Interviewer: The target is a GCN5-related N-acetyltransferase from Archaeoglobaceae: MLIRLARDDDMEDFVRIYGRAYEGLEEYAYTTRKEIKSYFRWLRKRDSEGMFVAVDDSTEEVVGFVACDTNWYSSFEEKEVGEIHELFVEPEWRGKGVGKALLEKGIEYARLKGRDLTELWVGEKNYKAREFYEKMGFKAAGSWGHWIRMVKRI

The starting design is a 76-residue minibinder: MGKRAFPLLKDEEEDEVLELIDEAAELSGLPLPVVAYKFRELYREVAAVSGDDEVFPKLKEKVGKLIAEFRRQRAQ

A model of the two together, with the target as the first chain:
């Protein structure tokens, strides 16, 4: 597995994998192609150097994405943070360390940019992701609607 | 497949709503999916009690109030 910077031509892979990753979690995600494409463009604009892609070495297929935005002001922490806007993995690649590697890359980028905190939001019923983030050292720090805000000092 | 996020809106109206979601997220510090969920809630409320061609104007009014609230909270 290789991790590289995202490119604008990763959009179709983003749309496909995003839709598959959020099956059964649709209340926490965009569900239409148009929405997901708009979201990809927004993420690229926010911090294109903080968006990374996991690639299967043997097939050169994209299998996961992370988007870290170091230009994000957290109203809740009252400072700029490394915001992990998205982290998702192709379902068949789950449980193989891909999500961990992607998250660590995003955190490394945030630290390089001088941020001392990473922040993310996870759906309250996305129990697998919540457990994963807890194991990665994130702690719950608040909630809004049906989402939990989690933070990690870096 | 092909369901629209805001079925009673025209394509260009939906485009405008997506731009407002972007703006609201940047002002509030809430992520796009969270803001999008809130906008869909407002849409459902409006759609339940309005004629089809009233939905977009009323949605814009509710969204505009939410954005104005976020702007006030950001200003000190």
């Amino acid at each position: 597995m290789l991790i590289r910077l995202a490119r604008d031509d990763d959009m179709e892979d983003f749309v496909r994998i995003y839709g598959r990753a959020y099956e059964g979690l649709e209340e926490y995600a965009y569900t239409t192609r148009k929405e997901i494409k708009s979201y990809f463009r927004w993420l690229r604009k926010r911090d294109s150097e903080g968006m990374f892609v996991a690639v299967d070495d043997s097939t050169e297929e994209v299998v996961g994405f992370v988007a870290c935005d170091t230009n994000w002001y957290s109203s809740f922490e009252e400072k700029e943070v490394g915001e992990i806007h998205e982290l998702f993995v192709e379902p068949e690649w789950r449980g193989k360390g891909v999500g961990k590697a992607l998250l660590e890359k995003g955190i490394e980028y945030a630290r390089l940019k001088g941020r001392d905190l990473t922040e993310l939001w996870v759906g309250e019923k996305n129990y697998k992701a919540r457990e994963f983030y807890e194991k990665m050292g994130f702690k719950a720090a608040g909630s809004w609607g049906h989402w939990i805000r989690m933070v990690k000092r870096i | 497949m092909g369901k629209r996020a805001f079925p009673l809106l025209k394509d260009e109206e939906e485009d405008e709503v997506l731009e407002l979601i972007d703006e609201a997220a940047e002002l509030s510090g809430l992520p796009l999916p969270v803001v999008a969920y809130k906008f869909r809630e407002l849409y459902r409320e409006v759609a339940a009690v309005s004629g089809d061609d009233e939905v977009f104007p009323k949605l814009k009014e509710k969204v505009g109030k939410l954005i104005a609230e976020f702007r006030r909270q950001r200003a000190q």

What does the site look like?

Designer: Structures and outcomes here are all computed, not measured. Target helices present Tyr39 and Trp42 amid charged Lys34, Glu35 and Arg46. A loop adds Tyr30, and strands carry Trp121, Trp144 and Trp147.

Interviewer: Does mutating binder arginine 4 to glycine push affinity up or down?

Designer: Neither direction, the predictions suggest. Both residues only graze target Thr32, so there seems little to lose. The start remains the working design.

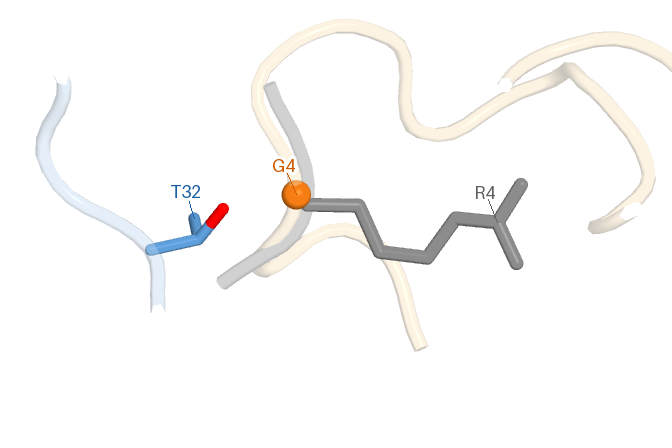
Arginine 4 to glycine near target Thr32, with the old side chain gray, the new orange and target residues blue. Each close-up shows one of several predicted models, with close polar atoms joined by dashes; only those that persist from model to model count as bonds in the text.

Interviewer: Rate arginine 4 to serine with aspartate 22 to asparagine.

Designer: Beneficial, by prediction, and both enter the working design. Ser4 still skims target Thr32, and Asn22, in the binder's first helix, lies against target Trp42 as aspartate does. The contacts don't explain the gain.

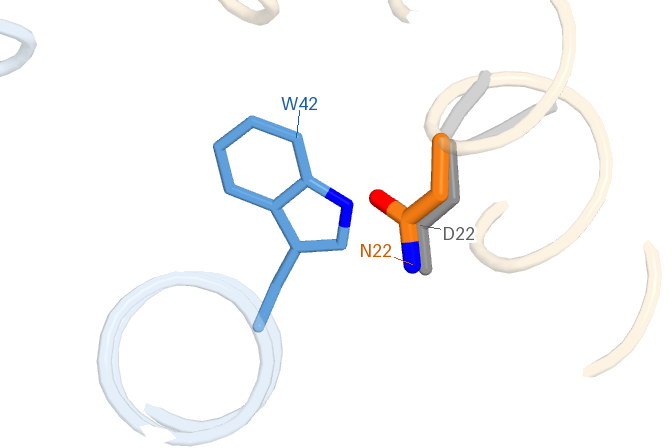
Aspartate 22 to asparagine beside target Trp42.

Interviewer: Does asparagine 22 to histidine, with valine 34 to lysine, compromise recognition?

Designer: Yes, predicted recognition suffers, so neither stays. His22 adds a hydrogen bond to target Ser38, but Lys34, in the second helix, brings charge against target Trp144 and Trp147. That may be the cost, though neither mutation is isolated.

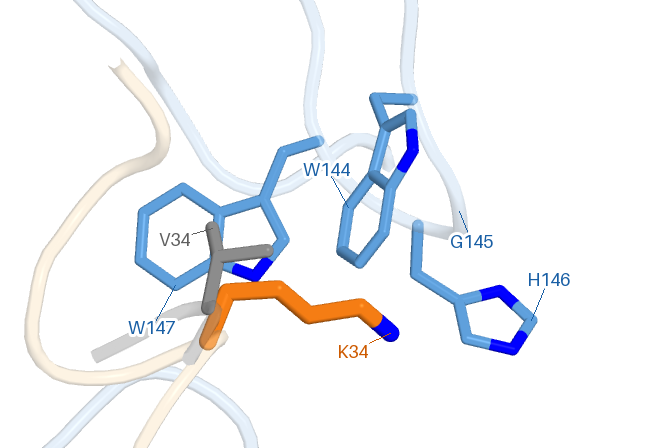
Valine 34 to lysine by target Trp144 and Trp147.

Interviewer: Would aspartate 15 to tyrosine plus valine 34 to isoleucine make a stronger or weaker candidate?

Designer: Weaker, as modelled. Tyr15 trades a salt bridge to target Lys34 for simple packing, while Ile34 additionally reaches target Trp121. Lost charge pairing or extra bulk could be responsible, and both mutations are dropped.

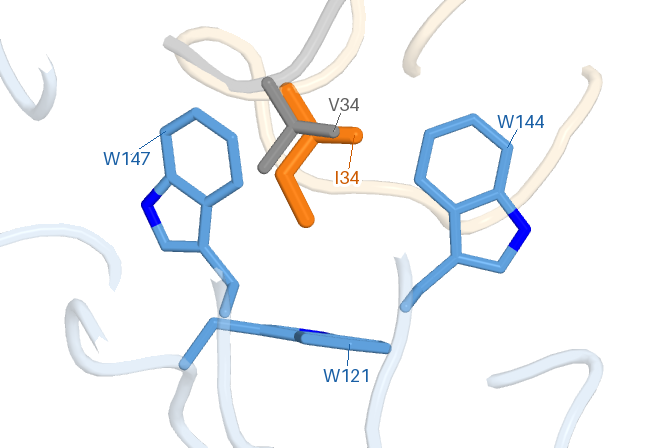
Valine 34 to isoleucine among target Trp121, Trp144 and Trp147.

Interviewer: Do glutamate 26 to aspartate and arginine 40 to lysine strengthen or weaken the complex?

Designer: They weaken it in the prediction, and aren't kept. The respective salt bridges to target Arg46 and Glu35 survive, but Asp26 loses the hydrogen bond to target Trp42. Its shorter reach may matter, though Lys40 could contribute.

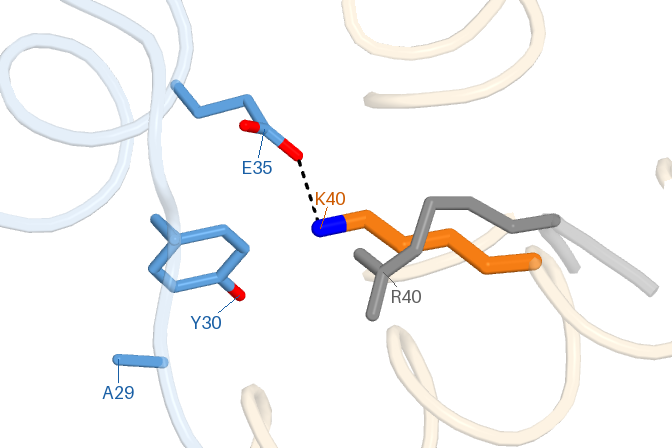
Arginine 40 to lysine near target Ala29, Tyr30 and Glu35.

Interviewer: True or false: with leucine 18 to glutamate and leucine 32 to tyrosine, the binder no longer binds as well as the working design.

Designer: True, it is predicted to bind far less well. Glu18 gives up leucine's packing against target Lys34, while Tyr32 puts a larger ring among target Tyr30, Tyr39 and Trp42. Either could hurt, and neither stays.

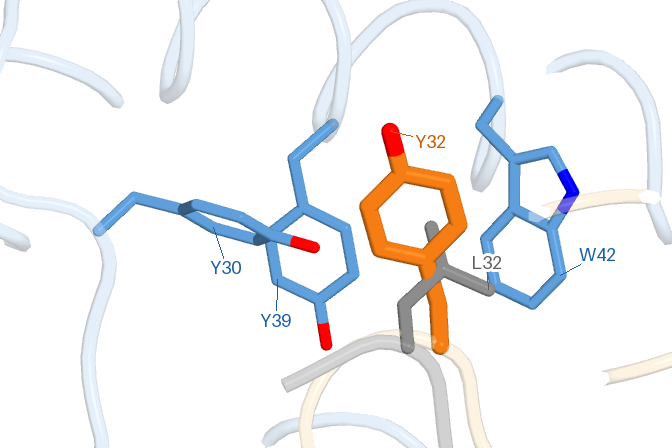
Leucine 32 to tyrosine among target Tyr30, Tyr39 and Trp42.

Interviewer: Your opinion on leucine 32 to arginine: affinity up or down?

Designer: Predicted affinity goes sharply up, and the working design takes this mutation. Arg32 keeps leucine's three aromatic neighbours and adds hydrogen bonds to target Tyr30 and Ser38. Arginine probably suits the spot because its long chain and flat guanidinium can lie against rings while donating hydrogen bonds.

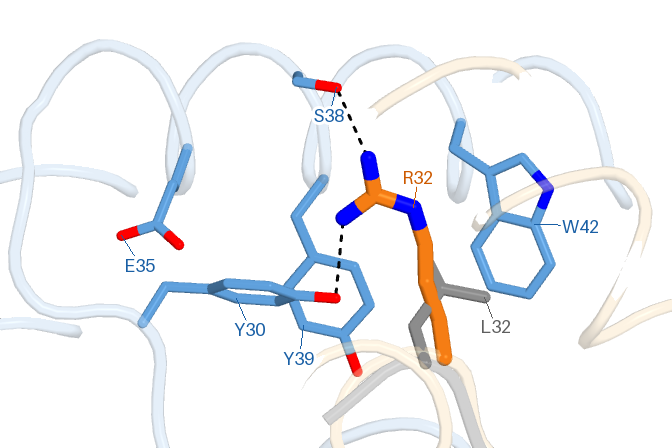
Leucine 32 to arginine with target Tyr30, Ser38, Tyr39 and Trp42.

Interviewer: Rate isoleucine 21 to serine with proline 31 to serine.

Designer: Most likely beneficial, the predictions say, and both carry forward. Ser21 brushes target Tyr30, where isoleucine has no lasting contact, and Ser31 loosens proline's contact with target Trp121. Elsewhere, binder Leu18 gains target Glu35 and Ser38, so the pair may let the binder settle differently.

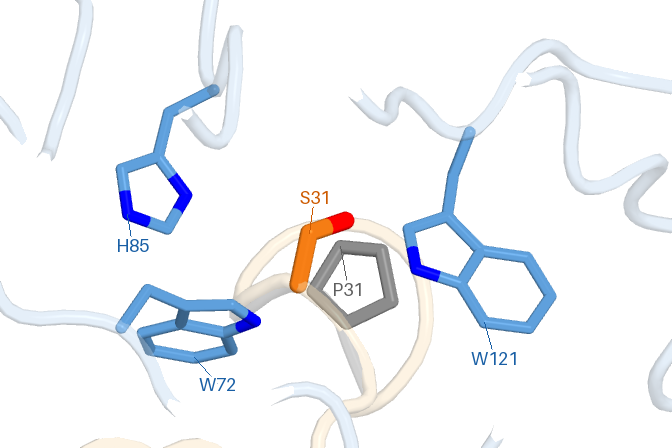
Proline 31 to serine near target Trp72, His85 and Trp121.

Interviewer: Does methionine 1 to glutamine, with asparagine 22 to glutamate, compromise recognition?

Designer: No, computed recognition is essentially unaffected. Methionine's packing against target Val15, Thr32, Arg33 and Ile36 gives way to glancing contacts, while Glu22 still meets target Trp42. This round leaves the working design unchanged.

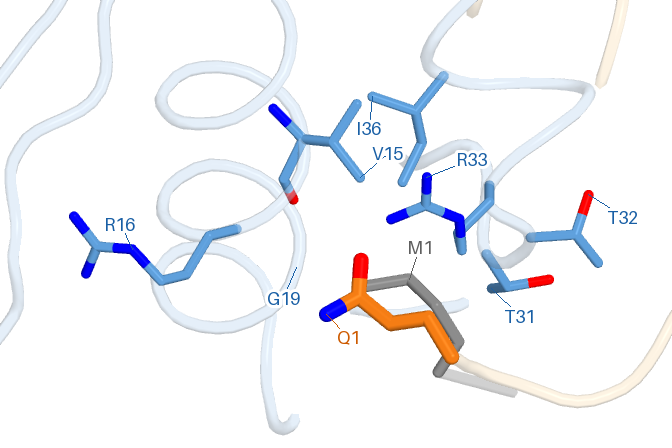
Methionine 1 to glutamine near target Val15, Thr32, Arg33 and Ile36.

Interviewer: Would aspartate 11 to proline plus arginine 32 to tyrosine be stronger or weaker?

Designer: Much weaker, by prediction, so neither is kept. Pro11 preserves the backbone hydrogen bond to target Lys34. Tyr32 retains the aromatic packing but loses the bonds to target Tyr30 and Ser38, making it the likelier cause.

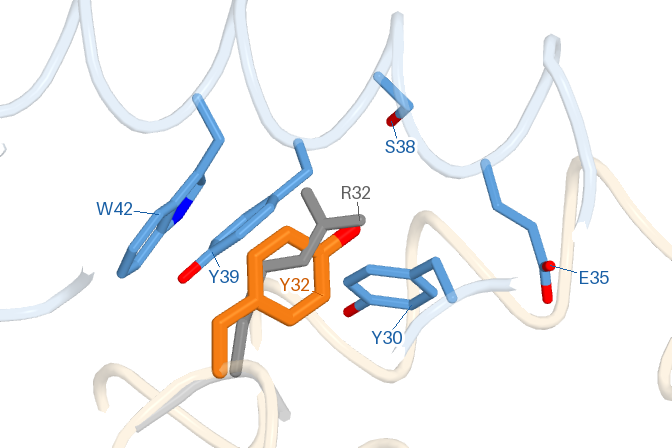
Arginine 32 to tyrosine with target Tyr30, Ser38, Tyr39 and Trp42.

Interviewer: Does alanine 36 to tyrosine strengthen or weaken the complex?

Designer: Neither, as computed. Tyr36 keeps contact with target Tyr30 and hydrogen-bonds to target Glu35, but binder Arg32 loses its bond to the backbone of target Ser38. Gains and losses may cancel, and alanine stays.

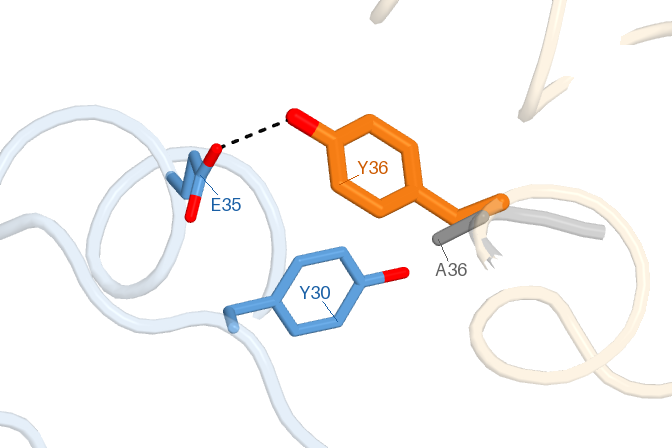
Alanine 36 to tyrosine beside target Tyr30 and Glu35.

Interviewer: True or false: with tyrosine 37 to threonine, the binder no longer binds as well.

Designer: False; it is expected to bind about equally. Tyrosine hydrogen-bonds to target Glu27 and spreads over target Tyr28, His146 and Trp147. The smaller threonine keeps only Trp147 but hydrogen-bonds to it, perhaps compensating. Tyrosine stays.

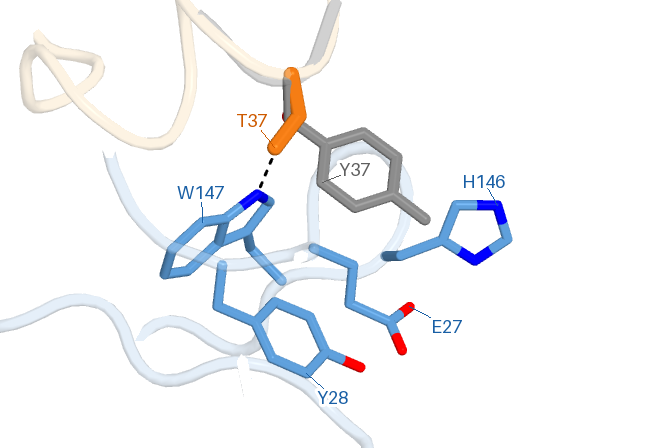
Tyrosine 37 to threonine with target Glu27, Tyr28, His146 and Trp147.

Interviewer: Does glycine 29 to leucine push affinity up or down?

Designer: Down, in the prediction, so glycine remains. This binder loop loses its backbone hydrogen bond to target Trp121, and leucine merely grazes target Trp72, Tyr73 and Ser75. Glycine may allow a backbone shape that leucine resists.

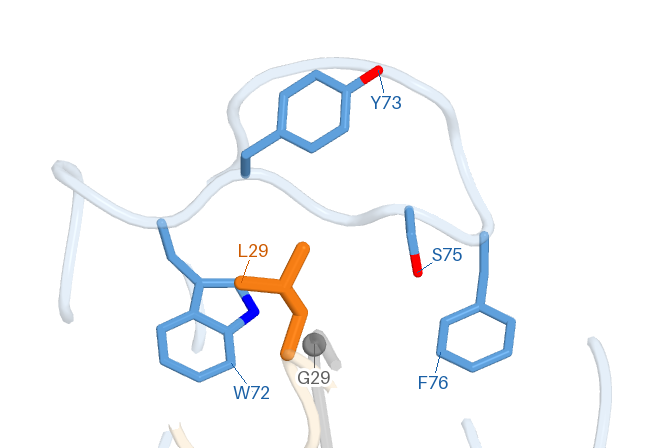
Glycine 29 to leucine near target Trp72, Tyr73, Ser75 and Phe76.

Interviewer: Rate leucine 30 to tyrosine.

Designer: Neutral, most likely, as modelled. Both loop residues nestle against target Phe76, Trp121 and Trp144. There seems to be room for a ring, but its added hydrogen bond to Trp144 brings no evident benefit. Leucine stays.

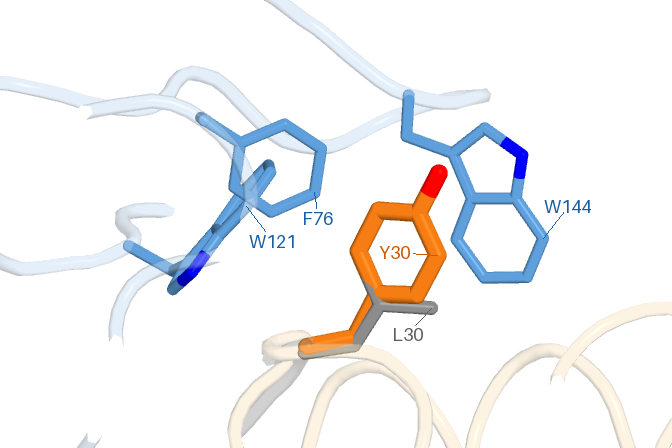
Leucine 30 to tyrosine among target Phe76, Trp121 and Trp144.

Interviewer: Does arginine 32 to phenylalanine, with glutamate 41 to glycine, compromise recognition?

Designer: Yes, predicted recognition is badly compromised, and both are dropped. Phe32 meets the same rings but cannot replace arginine's hydrogen bonds. Gly41 loses only a faint contact with target His146, though glycine could also destabilize the second helix.

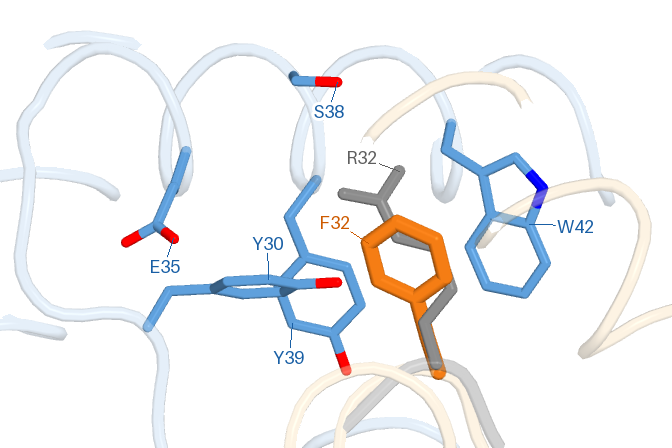
Arginine 32 to phenylalanine with target Tyr30, Ser38, Tyr39 and Trp42.

Interviewer: Would arginine 32 to isoleucine make a stronger or weaker candidate?

Designer: Weaker, the prediction suggests, so arginine stays. Isoleucine touches target Tyr30, Tyr39 and Trp42 without bonding to Tyr30 or Ser38. With just one mutation, this round suggests that packing alone cannot match arginine.

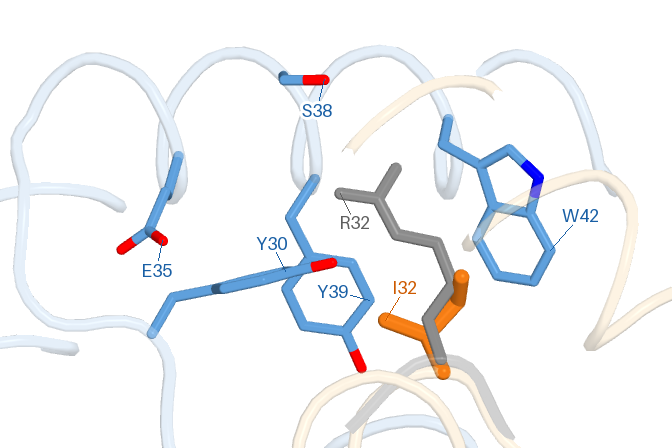
Arginine 32 to isoleucine with target Tyr30, Ser38, Tyr39 and Trp42.

Interviewer: Does valine 34 to tyrosine strengthen or weaken the complex?

Designer: It greatly weakens the modelled complex. Tyr34 gains a hydrogen bond to target Trp144 but leaves target Trp121, while binder Leu18 loses target Glu35 and Ser38. The bulky ring may shift the whole binder. Valine stays.

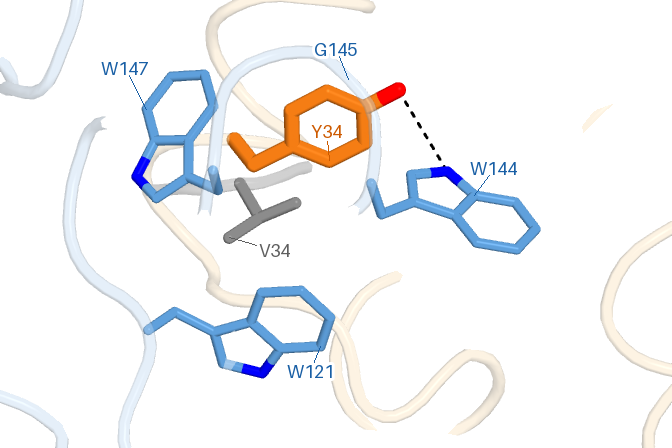
Valine 34 to tyrosine among target Trp121, Trp144 and Trp147.

Interviewer: Which design ranks best overall?

Designer: The one carrying Ser4, Ser21, Asn22, Ser31 and Arg32, with a confident predicted interface that ranks far above the start: MGKSAFPLLKDEEEDEVLELSNEAAELSGLSRPVVAYKFRELYREVAAVSGDDEVFPKLKEKVGKLIAEFRRQRAQ

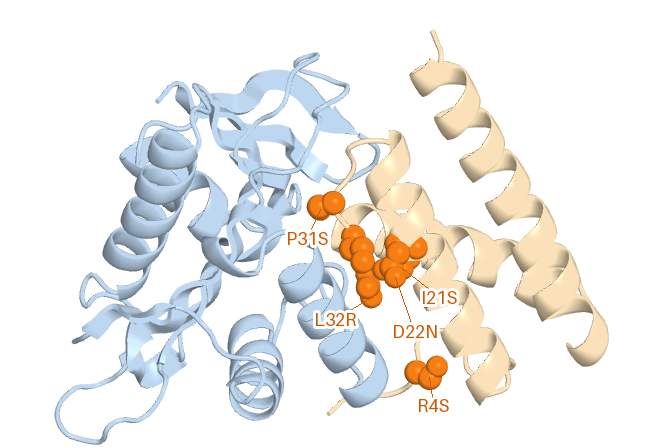
The final complex, target pale blue and binder pale orange, with side chains that differ from the start as orange spheres.

Interviewer: What does this target want from a binder?

Designer: Above all, the predictions favor arginine at binder position 32, lying among target Tyr30, Tyr39 and Trp42 and hydrogen-bonding to Tyr30 and Ser38. Against the target's strand tryptophans, they favor compact Val34, Gly29 in the loop, and leucine or tyrosine at 30.

Less certainly, since the evidence comes from paired mutations, they favor binder Asp15 and Leu18 against target Lys34, and binder Glu26 spanning target Trp42 and Arg46. Binder positions 4, 36 and 37 tolerate the replacements tried. The predictions argue against aromatic or purely hydrophobic residues at 32, a large ring at 34, and leucine at 29.